User: The target is a bacterial abasic site processing protein.

Target sequence: MCGRYAKEQDLDRWRDVLAIMQPIEDRTDPAAGPRYNIAPTQKAPIIYDTGNGLAAEAIRWGWAPHWAKERKMPPAINARVETVATGNFFRAIWKHRALALADGWFEWVKHPDDPKIKQPYFIKAKAGAPLFFASLCQVTQGLEQAEDDGFTIITAAADSGLLDIHDRRPVVLPPELAAEWIDPSTEPARALAIATDHGLGADAFTWYPVPKAVGSPRNQGPELIQRINDPVVSVPSQPQ

Starting minibinder: MELTPAQERILRLYERKADALDAEADDDDDDDDDDGDDLFDDGDDDDDDYDDDLEELKLKLYDDLYDLFNELDAEQ

The predicted pose of the binder on its target:
């Protein structure tokens, strides 16, 4: 599952590459700095349609339908593209598309001889491009966010070299398809085709080992996304 | 929404698995066993009640459950 990511750059980086003619209302905290270690249940910036235009806003990562919240079940931080459109769990938010904003994400590789030993890897675009994670959200409009508000990141089976790291990956959209994804006029069947068939493949990414300190969500800092020289678990790197 | 009987059985199974994970976390924090030093203090013991490993395991467990719920509905 995709359970940790980073957003280093300012929101304008995503706004500049996103191919949208419409203004995006910035509802984020202007004093917010880089996020090197975004973890489940934390608020993180998304771009979404408010029903009255597009907004960027920090929303809780994790969402569940009302019946699951009533049973105090943990929220879903991921939605599997293979089933997201066909069942009841995500039905209430399937039409409420969002983009989670990232510079890259983390995955932990287990040591083959000892599963207690894990090495985090950071996965980013080869050219350092900003990433758009295909997402779904519930965001109540008004003066304050509701307790039930949240977003979930759509995932797919890992492909090619990403399989050496983990068996799941986020669906990452190129800018033109990210724009179509959040357009409220996009038909649900077309949105599903985008998420299923048109995400960036593994050949768009590079990955490298990073400090184990990223394991604790309390740790923050730019060193958490820097390559280390002596990983405890190595996987093949992807040629540039 | 009303869950099917199959969904109710699977939910109860996963709730028992989550309870078992909570019970293991309490036993691992017990002072009379391994003394806890094998973990190398990868978190700080003074953290509020957040347990990264436990929360990650529970999130993975419920990710599987939620996918099974969708799959069972799709087979209608």
């Amino acid at each position: 599952m995709c359970g940790r990511y980073a957003k280093e750059q300012d929101l304008d980086r995503w706004r500049d590459v996103l191919a949208i003619m419409q203004p995006i209302e910035d509802r984020t905290d202007p004093a917010a700095g880089p996020r090197y270690n975004i973890a489940p249940t934390q608020k993180a910036p998304i771009i979404y349609d408010t029903g009255n235009g597009l907004a960027a806003e920090a929303i809780r990562w994790g969402w569940a339908p009302h019946w699951a919240k009533e049973r105090k079940m943990p929220p879903a931080i991921n939605a599997r593209v293979e089933t997201v459109a066909t069942g009841n769990f995500f039905r209430a938010i399937w039409k409420h598309r969002a983009l989670a904003l990232a510079d890259g994400w983390f995955e932990w590789v287990k040591h083959p001889d000892d599963p207690k030993i894990k090495q985090p890897y950071f996965i980013k675009a080869k050219a350092g491009a900003p990433l758009f994670f295909a997402s779904l959200c519930q965001v109540t409009q008004g003066l304050e966010q509701a307790e039930d508000d949240g977003f979930t990141i759509i995932t797919a089976a890992a492909d090619s070299g990403l399989l050496d790291i983990h068996d799941r990956r986020p669906v990452v959209l190129p800018p033109e398809l990210a724009a179509e994804w959040i357009d409220p006029s996009t038909e649900p069947a077309r949105a599903l085709a985008i998420a299923t068939d048109h995400g960036l493949g593994a050949d768009a990414f590079t990955w490298y080992p990073v400090p184990k300190a990223v394991g604790s969500p309390r740790n923050q800092g730019p060193e958490l996304i820097q390559r280390i020289n002596d990983p405890v678990v190595s996987v093949p790197s992807q040629p540039q | 929404m009303e869950l099917t009987p199959a969904q109710e059985r699977i939910l109860r199974l996963y709730e028992r698995k989550a309870d078992a994970l909570d019970a293991e976390a309490d036993d691992d924090d017990d002072d009379d066993d391994d003394d806890g030093d094998d973990l190398f203090d990868d978190g700080d013991d003074d953290d509020d009640d957040y347990d990264d490993d436990l929360e990650e395991l529970k999130l993975k467990l419920y990710d599987d459950l939620y996918d099974l719920f969708n799959e069972l509905d799709a087979e209608q």

Reply: All structures and binding effects here are predictions from computer-modelled interfaces, not measurements.

User: What does p.Asp67Asn/p.Asn70Asp do? In binder helix 2, Asp67 salt-bridges to target Arg80 and hydrogen-bonds to Thr83, while Asn70 touches target Thr83 and Gly87 and bonds to the Asn88 and Phe89 backbone.

Reply: It comes out ahead in the prediction and becomes the current lead. The pose shifts, with Asn67 hydrogen-bonding to Arg80 and Asp70 to Thr83. Moving the negative charge about a turn along the helix may suit these polar partners.

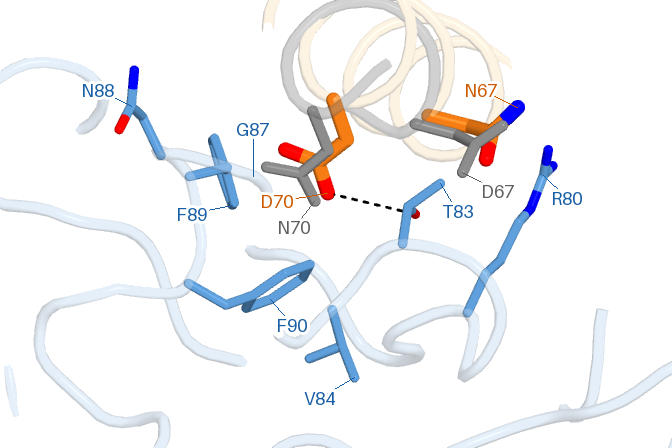
Binder p.Asp67Asn/p.Asn70Asp near target Arg80 and Thr83, with old side chains gray, new ones orange and target residues blue. Dashes in these pictures mark polar contacts in a single prediction; the text goes by what most predictions agree on, which may be fewer bonds.

User: And p.Glu8Tyr/p.Phe69Ser? Binder Glu8, in helix 1, pairs with target Arg71, and Phe69 rests against target Trp67.

Reply: This is predicted to bind more weakly than the current lead, and its placement is uncertain. Losing the charge pair, the aromatic packing or both could be responsible.

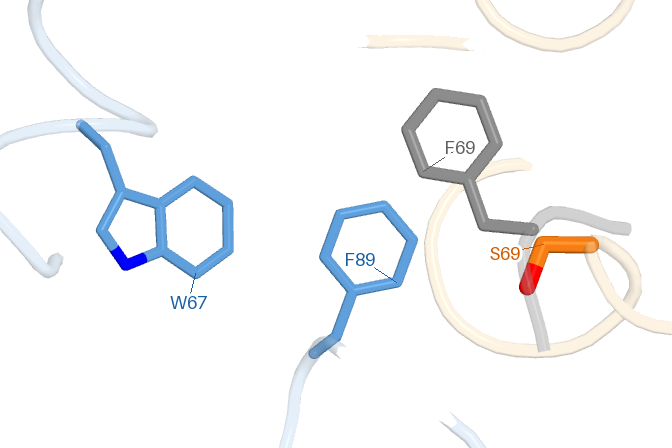
Binder p.Phe69Ser with target Trp67 and Phe89.

User: In p.Tyr62Val/p.Asp63Gly, the binder replaces a ring lying on target Met73 and Pro74 and an acid paired with target Arg80. What happens?

Reply: It falls far behind in the prediction, with no reliable pose. Valine probably cannot cover the same nonpolar surface, and glycine may loosen the helix.

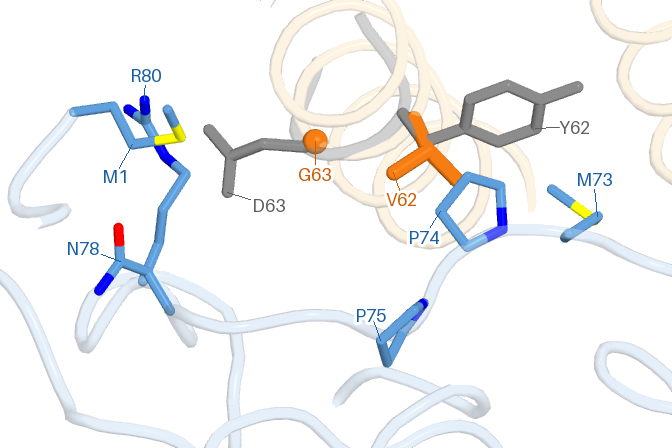
Binder p.Tyr62Val/p.Asp63Gly near target Met73, Pro74 and Arg80.

User: How about p.Asp51Glu/p.Leu65Asn? In helix 2, binder Asp51 has no stable partner and Leu65 only grazes target Met73.

Reply: Predicted binding is much weaker, and the binder cannot be placed with confidence. Such sparse contacts don't explain that, though Leu65 might support the binder's own fold.

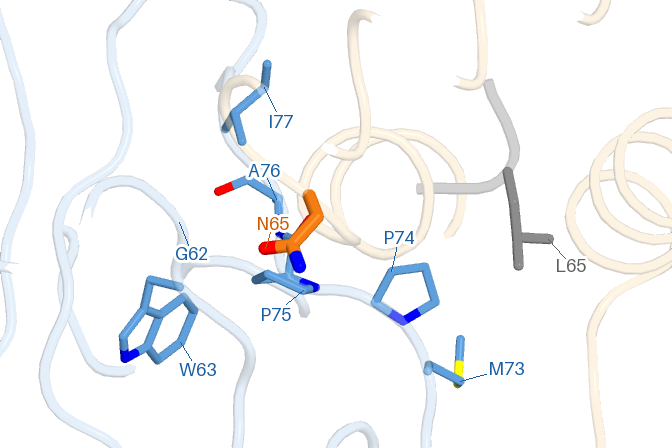
Binder p.Leu65Asn, overlaid on the earlier pose, near target Met73 and Pro74.

User: Binder Asp63 and Asp64 both form salt bridges with target Arg80. What follows from p.Asp63Glu/p.Asp64Thr?

Reply: The variant comes out behind in the prediction. In a shifted pose, Glu63 lies against target Met1 and Thr64 has no steady partner. Giving up the Arg80 pairing with little in return is a plausible cause.

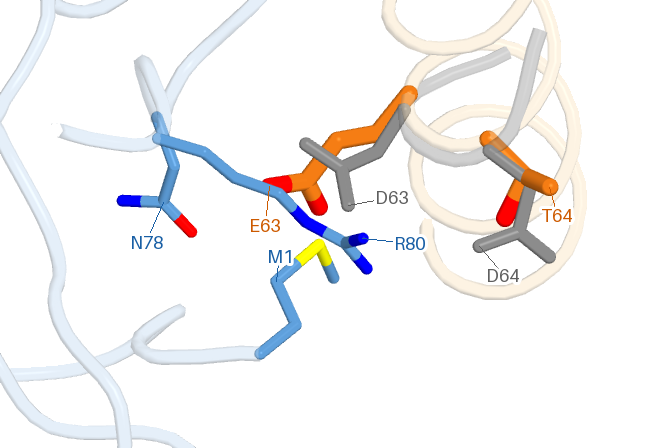
Binder p.Asp63Glu/p.Asp64Thr with target Met1, Asn78 and Arg80.

User: What about p.Asp47Gln/p.Asp64His? Binder Asp47 makes no lasting contact, whereas Asp64 pairs with target Arg80.

Reply: It is predicted to bind more weakly. Gln47 remains unengaged and His64 just brushes Arg80. Like threonine, histidine lacks a negative charge, which suggests an acid helps at 64 in this lead.

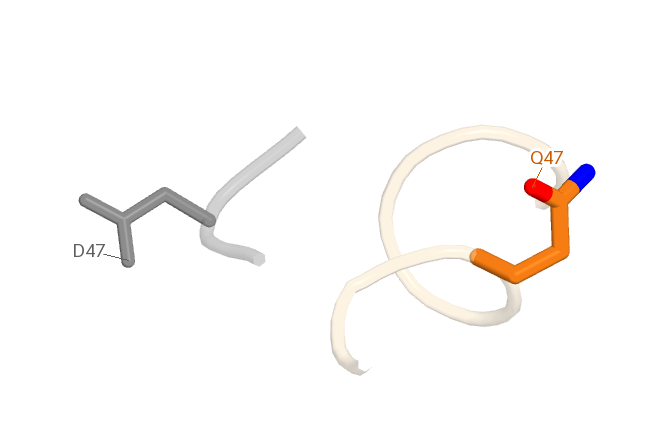
Binder p.Asp47Gln, with the old binder overlaid on the new pose and no target residue close enough to draw.

User: The next step is p.Asp47Glu/p.Asp51Leu. Neither binder aspartate contacts the target consistently.

Reply: The prediction is essentially level, so the current lead stays. The pose moves and Leu51 meets target Thr41, while Glu47 finds no partner. That nonpolar contact apparently adds little.

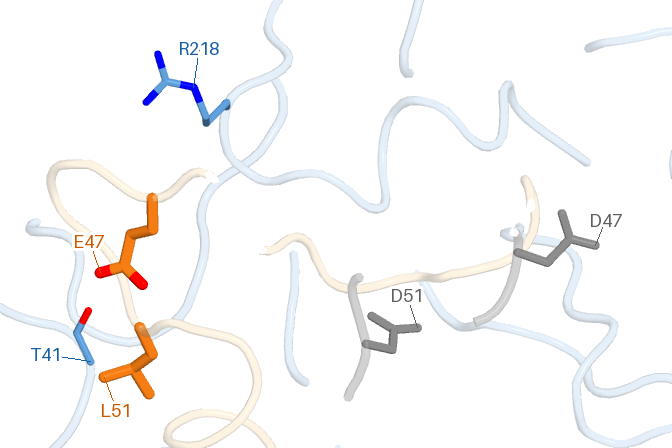
Binder p.Asp47Glu/p.Asp51Leu, with the old binder overlaid on the new pose, near target Thr41 and Arg218.

User: And p.Leu11Phe/p.Asp46Ser? Binder Leu11, in helix 1, sits against target Arg71 and Met73, and Asp46 has no regular partner.

Reply: Weaker binding is predicted. Phe11 keeps those neighbours, and Ser46 grazes target Arg218. The binder shifts, gaining salt bridges to target Lys110 and Lys118 but losing packing on target Met1, Met73 and Asn88. The larger ring may displace contacts that matter more than the new ones.

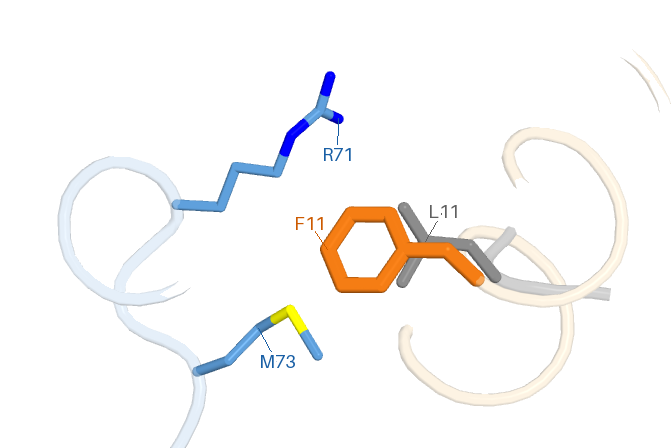
Binder p.Leu11Phe with target Arg71 and Met73.

User: How does p.Asp51Gln/p.Asp63His fare? Binder Asp51 is unengaged, and Asp63 pairs with target Arg80.

Reply: It comes out behind in the prediction, without a trustworthy pose. Histidine gives up the charge pair and may be too bulky at 63, though its effect cannot be separated from that of Gln51.

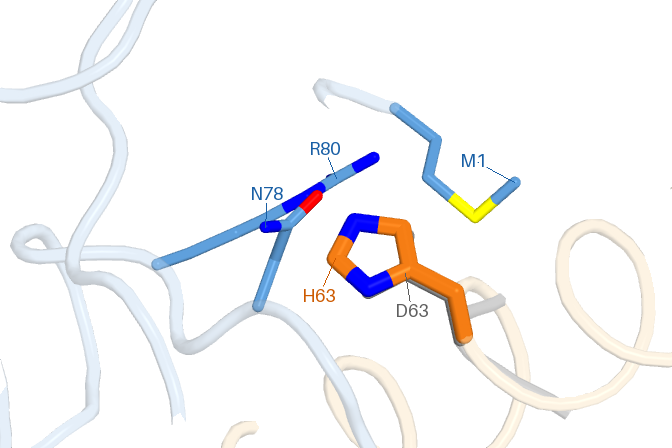
Binder p.Asp63His with target Met1, Asn78 and Arg80.

User: Consider p.Leu11Gln/p.Asp73Asn. Binder Leu11 touches target Arg71 and Met73, while Asp73 hydrogen-bonds to the side chain and backbone of target Asn88.

Reply: The pair is predicted to bind more weakly, and no dependable pose emerges. Glutamine may suit the methionine less well than leucine, and a neutral amide usually accepts hydrogen bonds less strongly than a carboxylate.

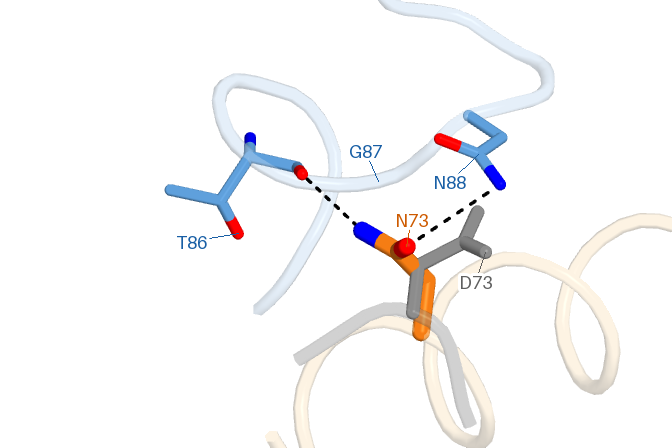
Binder p.Asp73Asn with target Thr86, Gly87 and Asn88.

User: What of p.Gln7Lys/p.Asp42Glu? Neither binder Gln7, in helix 1, nor Asp42, in a loop, has a steady target contact.

Reply: This is predicted to bind more tightly and takes over as the current lead. Lys7 skims target Asn88, Glu42 stays unengaged, and binder Leu3 gains contact with target Arg71. These small changes don't clearly explain the gain.

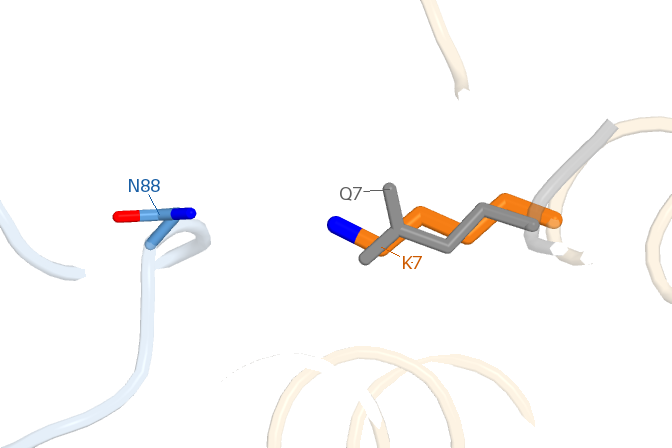
Binder p.Gln7Lys beside target Asn88.

User: And p.Leu59Met/p.Asp73His? Binder Leu59 nestles against target Met1 and Pro40, and Asp73 bonds to target Asn88.

Reply: The prediction puts it far behind, with no credible placement. Both replacements of Asp73 remove its charge, so weaker bonding to Asn88 is a reasonable suspect, but the longer, flexible Met59 could also contribute.

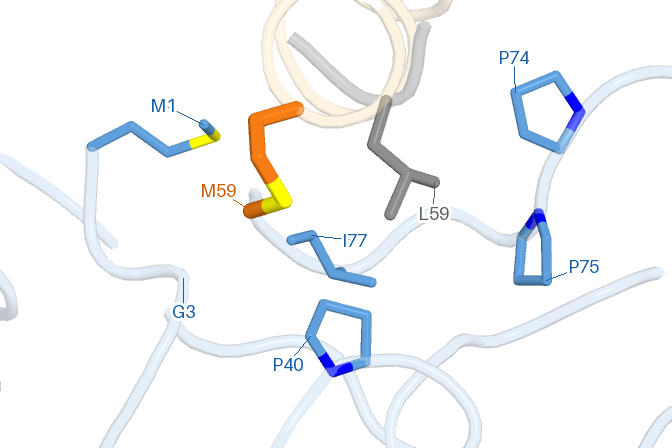
Binder p.Leu59Met near target Met1, Pro40 and Ile77.

User: What does p.Asp52Val/p.Leu59Asn give? Binder Asp52 touches target Pro217, and Leu59 touches target Met1 and Pro40.

Reply: It comes out behind in the prediction. The binder repositions, bringing Val52 to target Trp108 and Gly215, and Asp47 into hydrogen bonds with target Ser216 and Asn219. Asn59 lies against target Met1 and Ile77, nonpolar surroundings that probably suit an amide poorly.

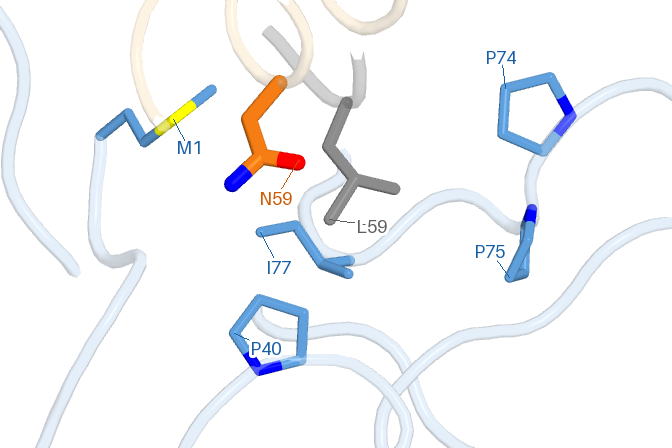
Binder p.Leu59Asn near target Met1, Pro40 and Ile77.

User: How about p.Leu59Ile/p.Asp63Thr? Binder Leu59 contacts target Met1 and Pro40, and Asp63 salt-bridges to target Arg80.

Reply: Tighter binding is predicted, making this the current lead. In a shifted pose, Ile59 fits against target Pro40, Pro75 and Ile77. Thr63 touches target Met1, Ile77 and Asn78 and hydrogen-bonds to the Ile77 backbone. Binder Asn67 also reaches the target's Asn78 backbone, although Phe69 loosens from target Trp67. Compact, branched side chains seem to fit here, more than repaying the lost salt bridge, but neither substitution can be credited alone.

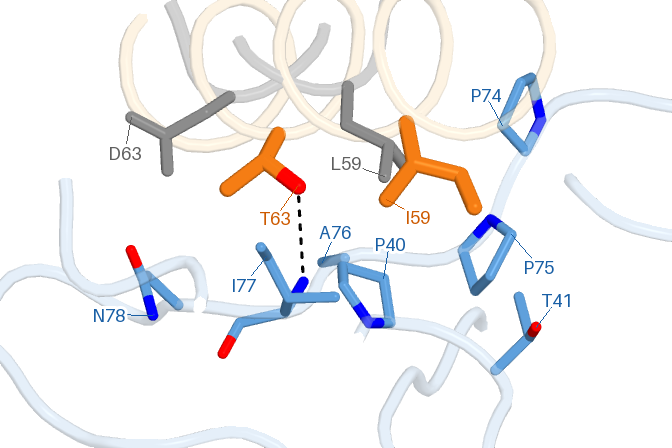
Binder p.Leu59Ile/p.Asp63Thr near target Pro40, Pro75, Ile77 and Asn78.

User: Next is p.Asp38Glu/p.Phe69Trp. Binder Asp38 is a loop residue with no stable partner, and Phe69 now only grazes target Trp67.

Reply: It is predicted to bind more weakly. Glu38 stays unengaged while Trp69 does lie against Trp67, so the contacts don't account for the decline.

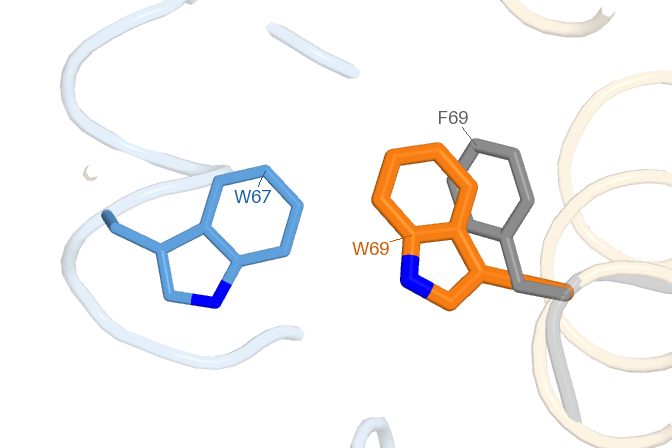
Binder p.Phe69Trp beside target Trp67.

User: And p.Asp38Glu/p.Asp44Pro? Both are binder loop positions without lasting target contacts.

Reply: Predicted binding is about unchanged, and the current lead stands. Neither new residue engages, though binder Asp52 gains a salt bridge to target Arg218 and Asp70 touches target Phe89. Glu38 appears tolerated, pointing to Trp69 as the likelier problem in the previous step.

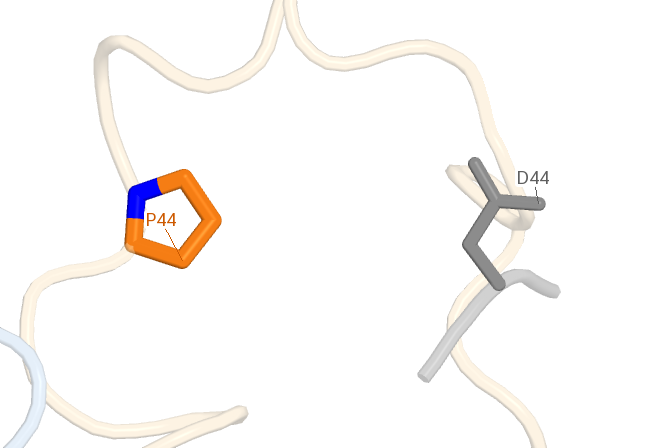
Binder p.Asp44Pro, with the old binder overlaid on the new pose and no target residue close enough to draw.

User: What happens with p.Asp38Glu/p.Lys60Ser? Binder Asp38 has no steady partner, and Lys60 leans on target Met1.

Reply: It lands far behind in the prediction. Glu38 remains unengaged, Ser60 scarcely reaches target Arg80, and the shifted binder loses packing on target Pro74, Pro75 and Ile77. Since Glu38 seems tolerated, Ser60 is the likelier cause: lysine's long hydrocarbon stretch may help seat the helix.

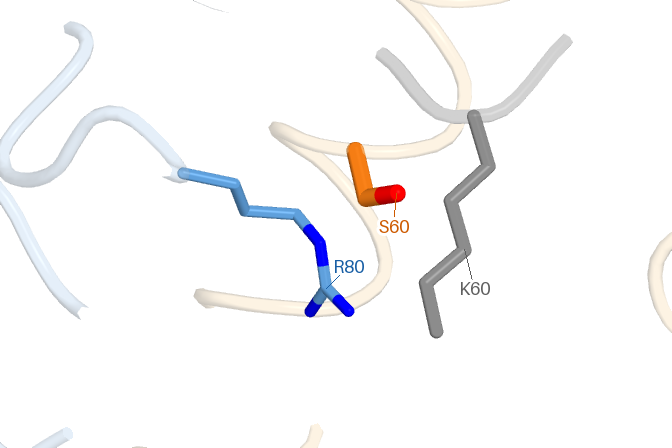
Binder p.Lys60Ser, with the old binder overlaid on the new pose, near target Arg80.

User: Which design is best overall, and what does this target want?

Reply: The best carries p.Gln7Lys/p.Asp42Glu/p.Leu59Ile/p.Asp63Thr/p.Asp67Asn/p.Asn70Asp. It comes out far ahead of the start in the prediction, with a confidently modelled interface.

Final sequence: MELTPAKERILRLYERKADALDAEADDDDDDDDDDGDDLFDEGDDDDDDYDDDLEELKIKLYTDLYNLFDELDAEQ

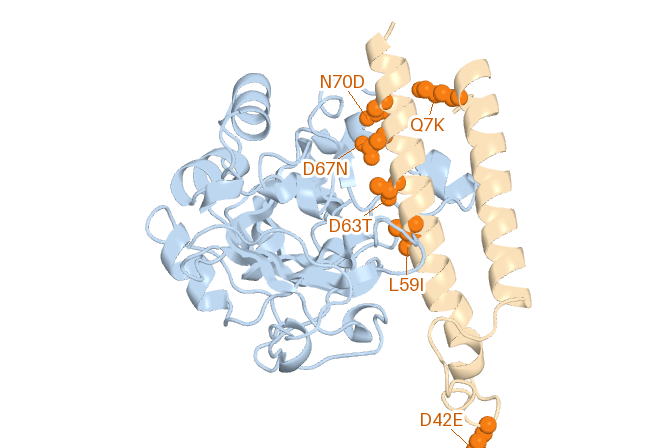
The final complex, with the target pale blue, the binder pale orange and side chains differing from the start as orange spheres.

The predictions favor an interface carried by binder helix 2, although every substitution came paired, so individual roles are inferred. They favor branched, nonpolar Ile59 against target Pro40, Pro75 and Ile77, long Lys60 on target Met1, and small Thr63 bonding to the target's Ile77 backbone. Aromatic Tyr62 and Tyr66 cover target Met73 and Pro74.

Further along, they favor binder Asn67 hydrogen-bonding at target Asn78 and Arg80, with acidic Asp70 and Asp73 bonding around target Asn88. Binder Glu8, Glu56 and Glu71 pair with target Arg71, Arg4 and Arg80, respectively.

The predictions disfavor variants that shrink binder position 60 or 62, make 59 or 65 polar, remove the acid at 73, or replace Leu11 or Phe69. Extra contacts at the edges appear to offer little when the central packing slips.